Nanobody design against a YgiT-type zinc finger protein

Target, a YgiT-type zinc finger protein: MQRKRKNMMDTCIWCKNSKLRDGETDIEVNIAGEVVIFPGIKCKICPECGEKYYDADSEQQKHIDEITHRLHTHYKSLHLRRKLSRSGDSLLLRIPRDVEREYGLNENIEVEISAYDKKKIIIEVV

Starting nanobody binder, numbered sequentially along its chain: EVQLVESGGGLVQPGGSLRLSCAASGSTSNIKGSAWYRQAPGKGRELVAGIKKDGNTGYADSVKGRFTISRDNAKNTLYLQMNSLRPEDTAVYYCAFFKRNLHVGFSFAYWGQGTLVTVSS

Computed backbone of the complex, before any changes:
Amino acid sequence: MQRKRKNMMDTCIWCKNSKLRDGETDIEVNIAGEVVIFPGIKCKICPECGEKYYDADSEQQKHIDEITHRLHTHYKSLHLRRKLSRSGDSLLLRIPRDVEREYGLNENIEVEISAYDKKKIIIEVV
Amino acid sequence: EVQLVESGGGLVQPGGSLRLSCAASGSTSNIKGSAWYRQAPGKGRELVAGIKKDGNTGYADSVKGRFTISRDNAKNTLYLQMNSLRPEDTAVYYCAFFKRNLHVGFSFAYWGQGTLVTVSS
């Protein structure tokens, strides 16, 4: 029965005879330099030492892993270095494939370009 | 990710012996400790024996003196030597590796599929 697999551990490995309690906690994850908080994550908690346990194979962890992967791709696309290239008399910035895929960009998409602080160019999809 | 492959379970008579093995592969750095747990039908998964990274071991009172946990760090393999087996030792035995997650205070538990040990008179 699927539900019985989710309540696997009853004893803390570190404190040995301490019975674990059900609990929730917020998890901070660093994703490509950005801090992301997953609130209310179910876990087992040792009342003696405070160690928290959760199953790497749980549906909860699979969901966290999927979100983390998508966010990592997103944040990585925001921290790319590219040299401008020239086409005729114009400079070009090629949109990296990761950004193109993440934002669903194609030649039919219109963007607004803003200059900011002489160091920033912001491109917004309209 | 850590992948665990268990072996050594089976049917044995009371007083007999079995040796369980659990081979770990994948991202095995930062393992904080390893343990064997067991689950009898209708019960939770109880700790049998644990071994910390520093080599410190611990045993459930019901198995002290009969079971020995050990780890081969070079092979990343966890063992459980089970001697003087009793019918009440009948259970599915699971190995677990505990890895530090991205934040302090968390044990990220990886489990094997389990191996059945049946002690039958």
């Amino acid at each position: 029965m699927q539900r019985k697999r989710k309540n696997m551990m009853d004893t803390c490995i570190w404190c040995k005879n301490s019975k674990l309690r059900d609990g929730e906690t917020d998890i901070e994850v660093n994703i490509a330099g950005e801090v992301v908080i997953f609130p209310g994550i179910k876990c087992k908690i040792c009342p003696e030492c405070g160690e928290k346990y959760y199953d790497a194979d749980s549906e909860q962890q699979k969901h966290i892993d999927e979100i983390t992967h998508r966010l990592h791709t997103h944040y990585k696309s925001l921290h790319l270095r590219r040299k401008l290239s020239r086409s005729g008399d114009s400079l070009l910035l090629r949109i990296p494939r990761d950004v193109e895929r993440e934002y669903g960009l194609n030649e039919n998409i219109e963007v607004e370009i803003s200059a900011y602080d002489k160091k920033k160019i912001i491109i917004e999809v309209v | 990710e850590v992948q665990l492959v268990e072996s050594g379970g089976g049917l044995v008579q009371p007083g007999g012996s079995l040796r369980l093995s659990c081979a770990a592969s994948g991202s095995t750095s930062n393992i904080k400790g390893s343990a064997w747990y067991r689950q009898a039908p209708g019960k939770g998964r109880e700790l049998v024996a644990g071994i910390k990274k520093d080599g410190n071991t611990g045993y459930a009172d019901s198995v002290k003196g009969r079971f020995t946990i050990s780890r081969d760090n070079a092979k990343n393999t966890l063992y459980l030597q089970m001697n003087s087996l009793r019918p009440e030792d009948t259970a599915v035995y699971y190995c677990a590796f505990f890895k530090r997650n991205l934040h302090v205070g968390f044990s990220f538990a990886y489990w094997g599929q389990g191996t059945l040990v049946t002690v039958s008179s």

Every structure and outcome here is a computed prediction, and none has been checked by experiment.

1. Binder Gly33 in CDR1 only grazes target Ile13 and Trp14, so what does p.Gly33Thr do? The result is a comparable predicted binder, and the starting sequence remains the working design. Thr33 rests against target Trp14, but the nanobody docks differently and the added contact brings no clear benefit.

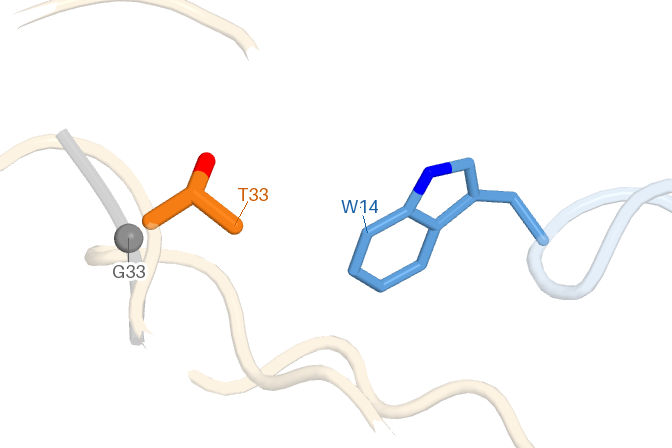
Replacement p.Gly33Thr near target Trp14, with the old binder overlaid on the new pose, the old side chain gray, the new one orange and the target blue. Only one of the repeated predictions is pictured each time, with dashes for its possible hydrogen bonds; only those that persist from model to model count as bonds in the text.

2. Binder Lys32 meets target Trp14 and forms a salt bridge with Glu51, Ser34 brushes target Ile13, Phe98 lies against target Met9, Ile13 and Tyr53, and Ser107 hydrogen-bonds to target Glu51, Lys52 and Tyr54. What follows from p.Lys32Phe, p.Ser34Trp, p.Phe98Val and p.Ser107Leu? This is a poorer predicted binder and is dropped. It cannot be placed reliably on the target, so lost polar bonds and reduced packing are only possible explanations.

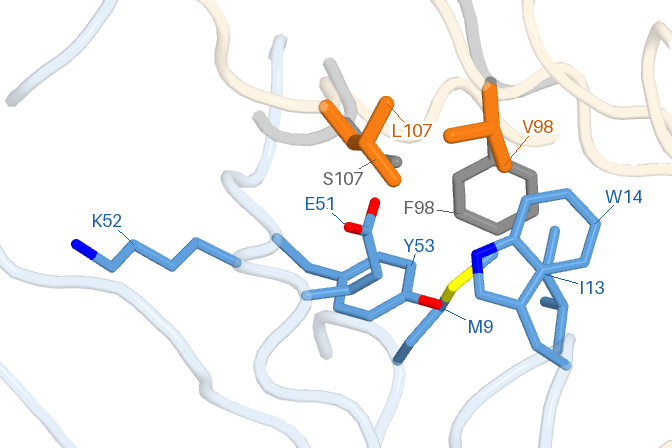
Replacements p.Ser107Leu and p.Phe98Val with target Met9, Ile13, Glu51 and Tyr53.

3. Besides the contacts of binder Gly33 and Phe98, Gly105 pairs its backbone with target Lys52, and Phe108 touches target Tyr54. How do p.Gly33Asp, p.Phe98Leu, p.Gly105Ser and p.Phe108Ile fare together? They give a far poorer predicted binder, which is set aside. No dependable docking emerges; removing both aromatic rings may cost packing, but no single replacement can be blamed.

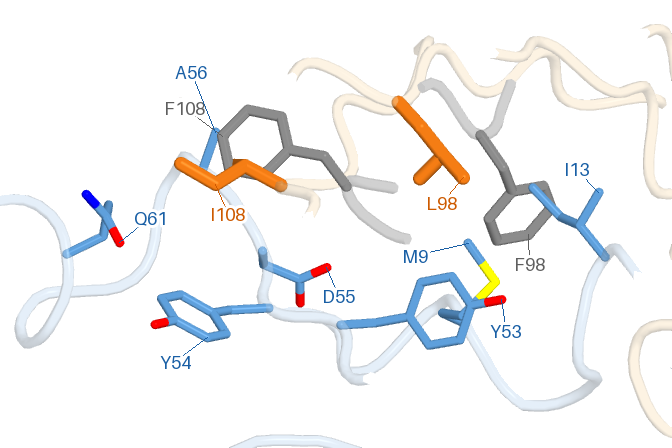
Replacements p.Phe98Leu and p.Phe108Ile with target Met9, Ile13, Tyr53 and Tyr54.

4. Does p.Leu102Tyr matter, given that binder Leu102 in CDR3 has no stable contact with the target? It yields a better predicted binder, which becomes the working design. Tyr102 settles against target Ile27, Val29 and Tyr54 and hydrogen-bonds to target Gln61. Tyrosine probably suits this spot because its ring covers nonpolar surface while its hydroxyl can reach a polar partner. Elsewhere, target Lys16 gains a salt bridge with binder Asp61, though it also approaches the like charge of binder Lys64.

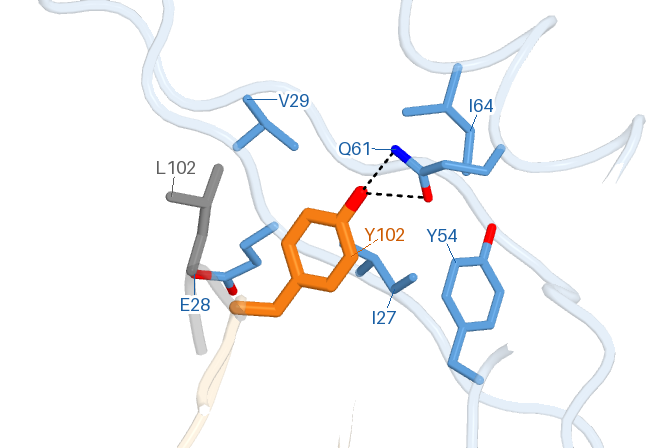
Replacement p.Leu102Tyr with target Ile27, Val29, Tyr54 and Gln61.

5. In CDR3, binder Gly105 bonds to the backbone of target Lys52, and Phe106 covers target Thr25, Ile27 and Lys52. What comes of p.Gly105Asp with p.Phe106Tyr? The design is a much poorer predicted binder and is not kept. Its placement is uncertain, so the cause is too: the loop may need glycine's flexibility, or may not accommodate the added charge or hydroxyl.

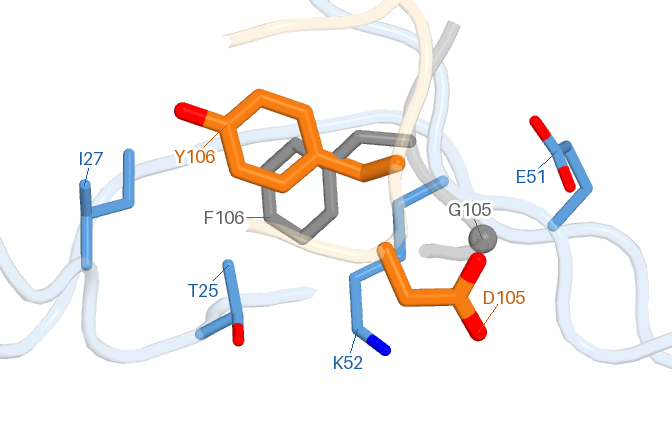
Replacements p.Phe106Tyr and p.Gly105Asp, overlaid on the earlier pose, with target Thr25, Ile27, Glu51 and Lys52.

6. Binder Gly58 in CDR2 has no lasting contact, Phe106 touches target Thr25, Ile27 and Lys52, Ser107 bonds to target Glu51, and the backbones of Ser107 and Ala109 pair along target Lys52, Tyr54 and Ala56. What do p.Gly58Asn, p.Phe106Val, p.Ser107Thr and p.Ala109Val do together? A far better predicted binder results and takes over as the working design. Asn58 hydrogen-bonds to the backbone of target Ile13, while Val106 keeps target Thr25 and Lys52. Target Ile27 now meets binder Phe108 instead of residues 102 and 106. Thr107 retains the Glu51 bond and the backbone pairing, and Val109 adds packing against target Met8, Tyr53 and Tyr54. Valine and threonine are beta-branched and favor extended backbones, so they may steady CDR3 along the target strand, although the individual contributions cannot be separated.

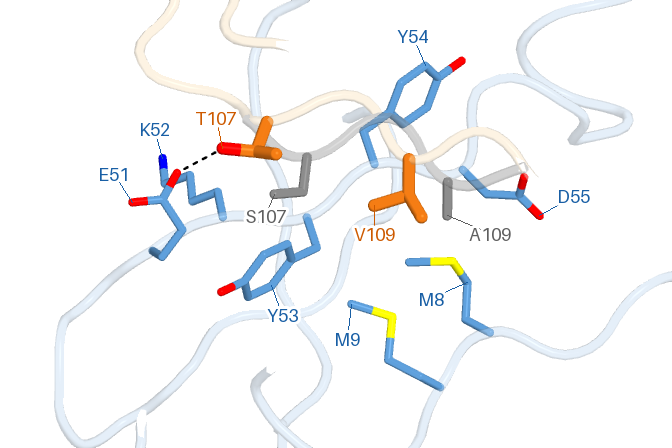
Replacements p.Ser107Thr and p.Ala109Val with target Met8, Glu51, Lys52, Tyr53 and Tyr54.

7. With binder Val109 against target Met8, Tyr53 and Tyr54, what is the effect of p.Val109Tyr? It makes a poorer predicted binder, so valine stays. Tyr109 keeps the backbone bonds and reaches target Met9 and Asp55, but target Met8 loses contact with both this position and binder Trp111. The large ring may disturb its neighbors' packing.

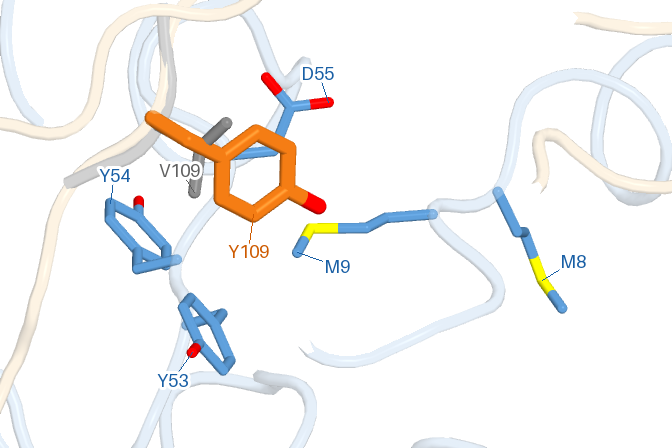
Replacement p.Val109Tyr with target Met8, Met9, Tyr53, Tyr54 and Asp55.

8. Binder Val109 also pairs its backbone with target Tyr54 and Ala56, and Tyr110 leans on that alanine. How does the design respond to p.Val109Met and p.Tyr110Asp? It becomes a far poorer predicted binder, and both are discarded. The nanobody shifts, neither new residue holds a contact, and binder Arg45 and Leu47 lose their hydrogen bonds to the target. Methionine may support the pairing less well, or Asp110 may be repelled by target Asp57.

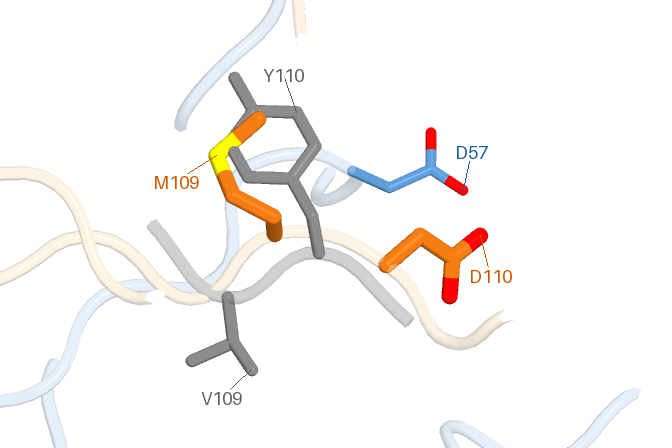
Replacements p.Val109Met and p.Tyr110Asp near target Asp57, with the old binder overlaid on the new pose.

9. Binder Ser29 in CDR1 makes no consistent contact, so what does p.Ser29Phe change? The design is neither a better nor a poorer predicted binder, and Ser29 is retained. Phe29 finds no steady partner either, probably because this position lies outside the interface.

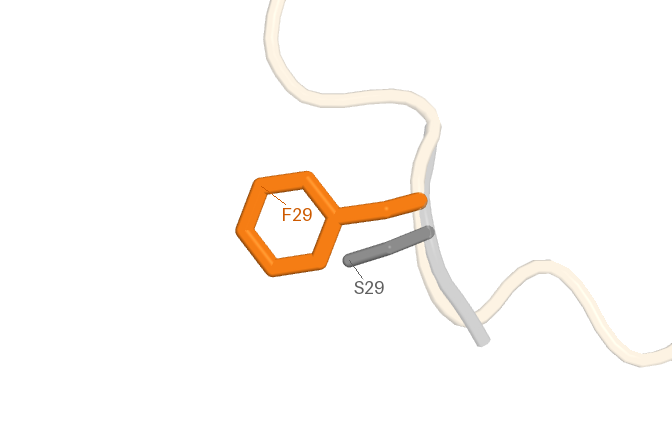
Replacement p.Ser29Phe, with no target residue near enough to draw.

10. Binder Phe98 sits against target Met9, Ile13 and Tyr53, and Tyr110 against target Ala56. What happens with p.Phe98Val and p.Tyr110Asn? The pair produces a poorer predicted binder and is left behind. Val98 reaches only target Ile13, which binder Tyr37 now touches too, and Asn110 trades the Ala56 contact for a hydrogen bond to target Asp57. These gains seem not to repay the lost aromatic packing, though either replacement could be responsible.

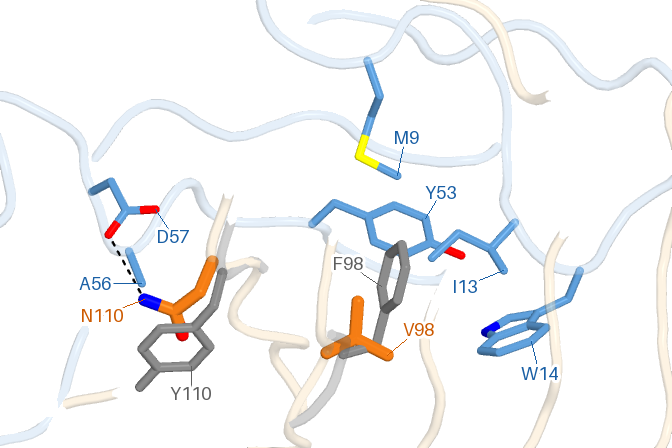
Replacements p.Phe98Val and p.Tyr110Asn with target Met9, Ile13, Tyr53, Ala56 and Asp57.

11. In CDR2, binder Gly50 skims target Ile13, and Asn58 bonds to that residue's backbone. Where do p.Gly50Pro and p.Asn58Gly lead? They lead to a poorer predicted binder, leaving the working design unchanged. Pro50 still hardly reaches Ile13, the Asn58 bond disappears, and binder Ala35, Tyr37 and Arg45 lose contacts with target Ile13, Thr11 and Asp10, respectively. The missing amide or a distortion from proline could loosen the hold on this target loop.

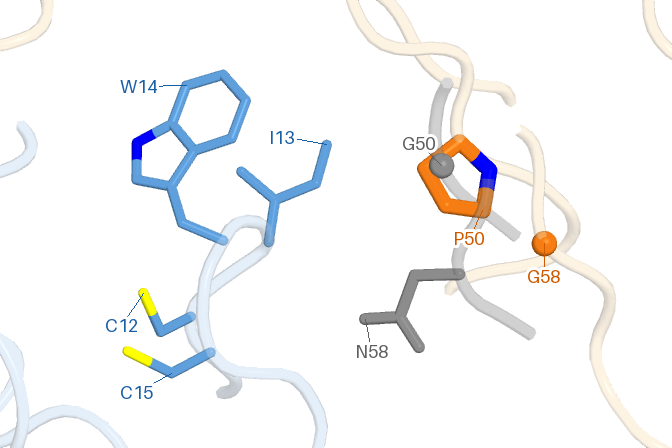
Replacements p.Asn58Gly and p.Gly50Pro with target Cys12, Ile13, Trp14 and Cys15.

12. Binder Ile51 in CDR2 makes glancing contact with target Trp14, while Val109 meets target Met8, Tyr53 and Tyr54. What if p.Ile51Leu accompanies p.Val109Tyr? The combination is a poorer predicted binder and is not adopted. Leu51 has no stable contact, Tyr109 again exchanges target Met8 for Met9 and Asp55, and binder Trp111 lets go of target Met8 and Asp57. The resemblance to design 7 points to the tyrosine as the likely cause.

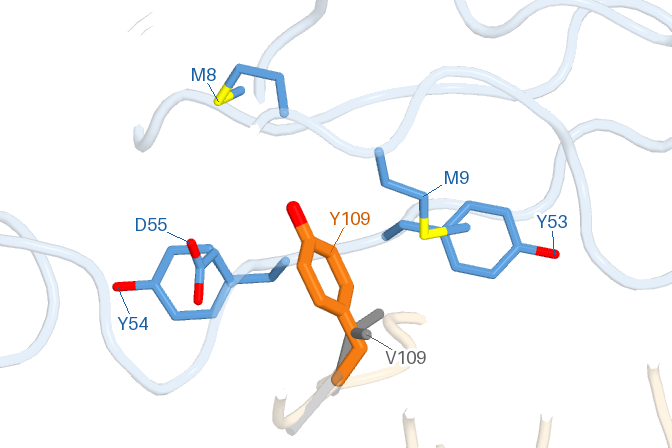
Replacement p.Val109Tyr among target Met8, Met9, Tyr53, Tyr54 and Asp55.

13. Binder Phe108 lies among target Ile27, Tyr54 and Ala56, so how does p.Phe108Trp compare? Tryptophan gives a poorer predicted binder, and phenylalanine is kept. Trp108 holds target Tyr54 and reaches Gln61 but gives up Ile27 and Ala56, suggesting that the larger ring fits this nonpolar patch less well.

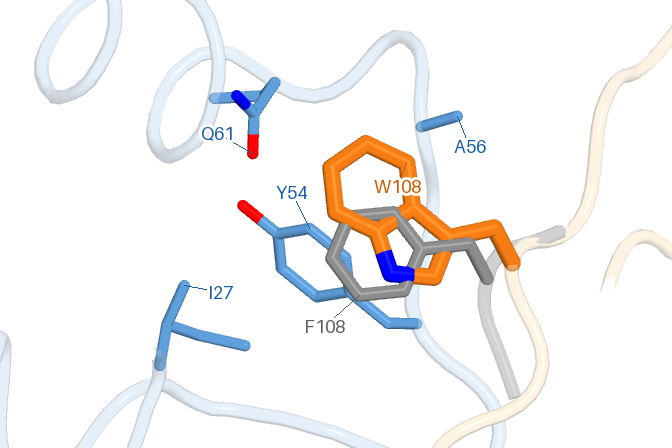
Replacement p.Phe108Trp with target Ile27, Tyr54, Ala56 and Gln61.

14. Binder Ser34 scarcely meets target Ile13, and the binder's own Lys52 rests on target Trp14. What do p.Ser34Tyr and p.Lys52Val bring? The outcome is a similar predicted binder, and neither is carried forward. Both positions keep their previous contacts, and binder Asn58 now touches target Lys16. Valine may offer Trp14 nonpolar surface much as lysine's carbon chain does.

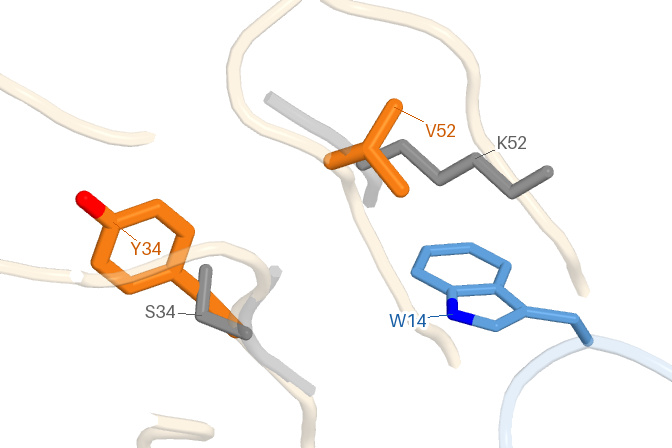
Replacements p.Lys52Val and p.Ser34Tyr with target Trp14.

15. What does p.Ile51Gln do where binder Ile51 lightly brushes target Trp14? As a predicted binder, this design is about equal to the working design, which stands. Gln51 makes no persistent contact, so the original one probably contributes little.

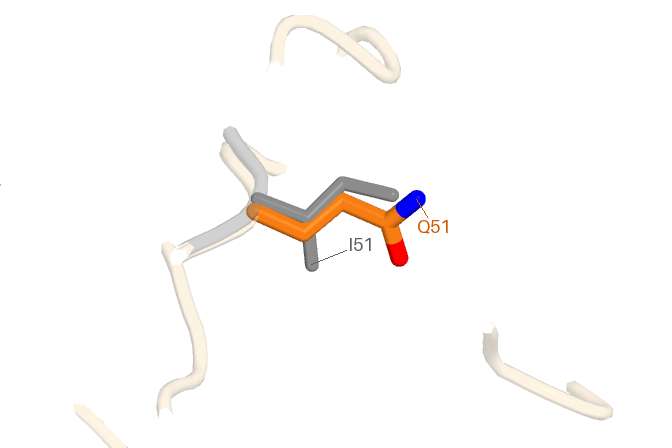
Replacement p.Ile51Gln, with no target residue close enough to show.

16. In CDR3, binder His103 touches target Glu28, and Val104 touches target Asp26 and Glu28. How do p.His103Arg and p.Val104Ser turn out? Together they make a better predicted binder, now the working design. Arg103 still lies against target Glu28, while Ser104 meets target Ile27 and hydrogen-bonds to the Glu28 backbone. A hydroxyl and a positive charge plausibly suit this acidic stretch, although Arg103 shows no salt bridge and neither replacement is tested alone.

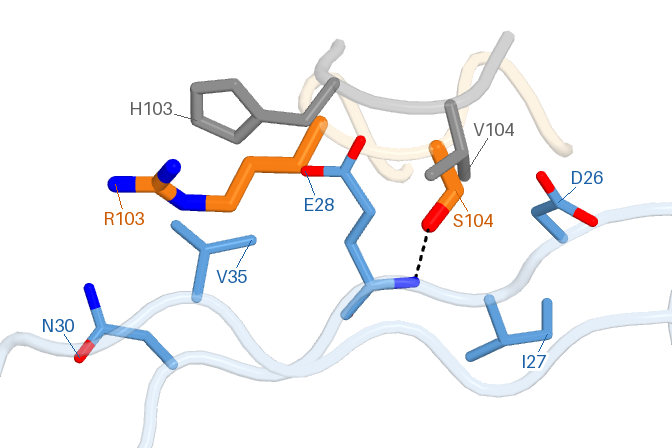
Replacements p.Val104Ser and p.His103Arg with target Asp26, Ile27 and Glu28.

17. Binder Val106 now contacts target Thr25, Lys52 and Tyr54, while Val109 touches target Tyr53 and maintains its backbone pairing. What results from p.Val106Tyr with p.Val109Tyr? This is a far poorer predicted binder, so both valines remain. Tyr106 leaves target Thr25 and Lys52, lies on Ile27 and Tyr54, and bonds to the backbone of Asp26 and Glu28, while binder Arg103 loses its Glu28 contact. Tyr109 again reaches target Met9 and Asp55. The rings may add contacts at the expense of the overall fit of CDR3.

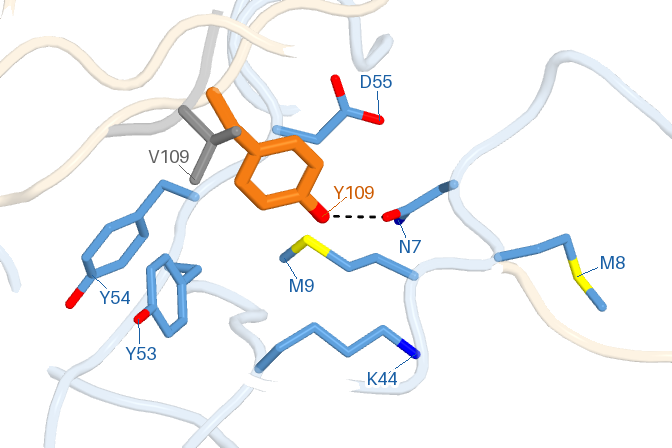
Replacement p.Val109Tyr beside target Met8, Met9, Tyr53, Tyr54 and Asp55.

Design 16 is the best overall and a far better predicted binder than the start, with a confidently modelled interface. It carries p.Gly58Asn, p.Leu102Tyr, p.His103Arg, p.Val104Ser, p.Phe106Val, p.Ser107Thr and p.Ala109Val.

Final sequence: EVQLVESGGGLVQPGGSLRLSCAASGSTSNIKGSAWYRQAPGKGRELVAGIKKDGNTNYADSVKGRFTISRDNAKNTLYLQMNSLRPEDTAVYYCAFFKRNYRSGVTFVYWGQGTLVTVSS

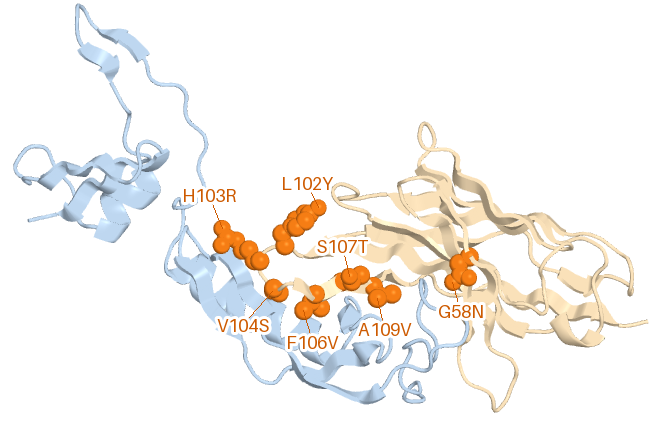
The whole final complex, with the target pale blue, the binder pale orange and side chains that differ from the start as orange spheres.

The predictions favor a CDR3 that pairs its backbone with target Lys52, Tyr54 and Ala56, using compact, beta-branched residues at binder positions 106, 107 and 109, with a hydroxyl at 107 for target Glu51. Around these they favor aromatic residues: Phe98 against target Met9, Ile13 and Tyr53, Phe108 against target Ile27, Tyr54 and Ala56, and Tyr110 against target Ala56, though only Phe108 is tested alone. Binder Tyr102 helps when introduced, even if its contacts are not evident in the final complex, and Arg103 with Ser104 suits the region around target Glu28.

On the target segment from Asn7 to Trp14, the predictions favor keeping the hydrogen bonds of binder Asn58 and framework residues Tyr37, Arg45 and Leu47, along with the packing of binder Trp111. They disfavor tyrosine at binder position 109 and tryptophan at 108, as well as combinations that shrink Phe98, put tyrosine at 106, replace Tyr110 with a small polar residue, or pair Pro50 with the loss of Asn58.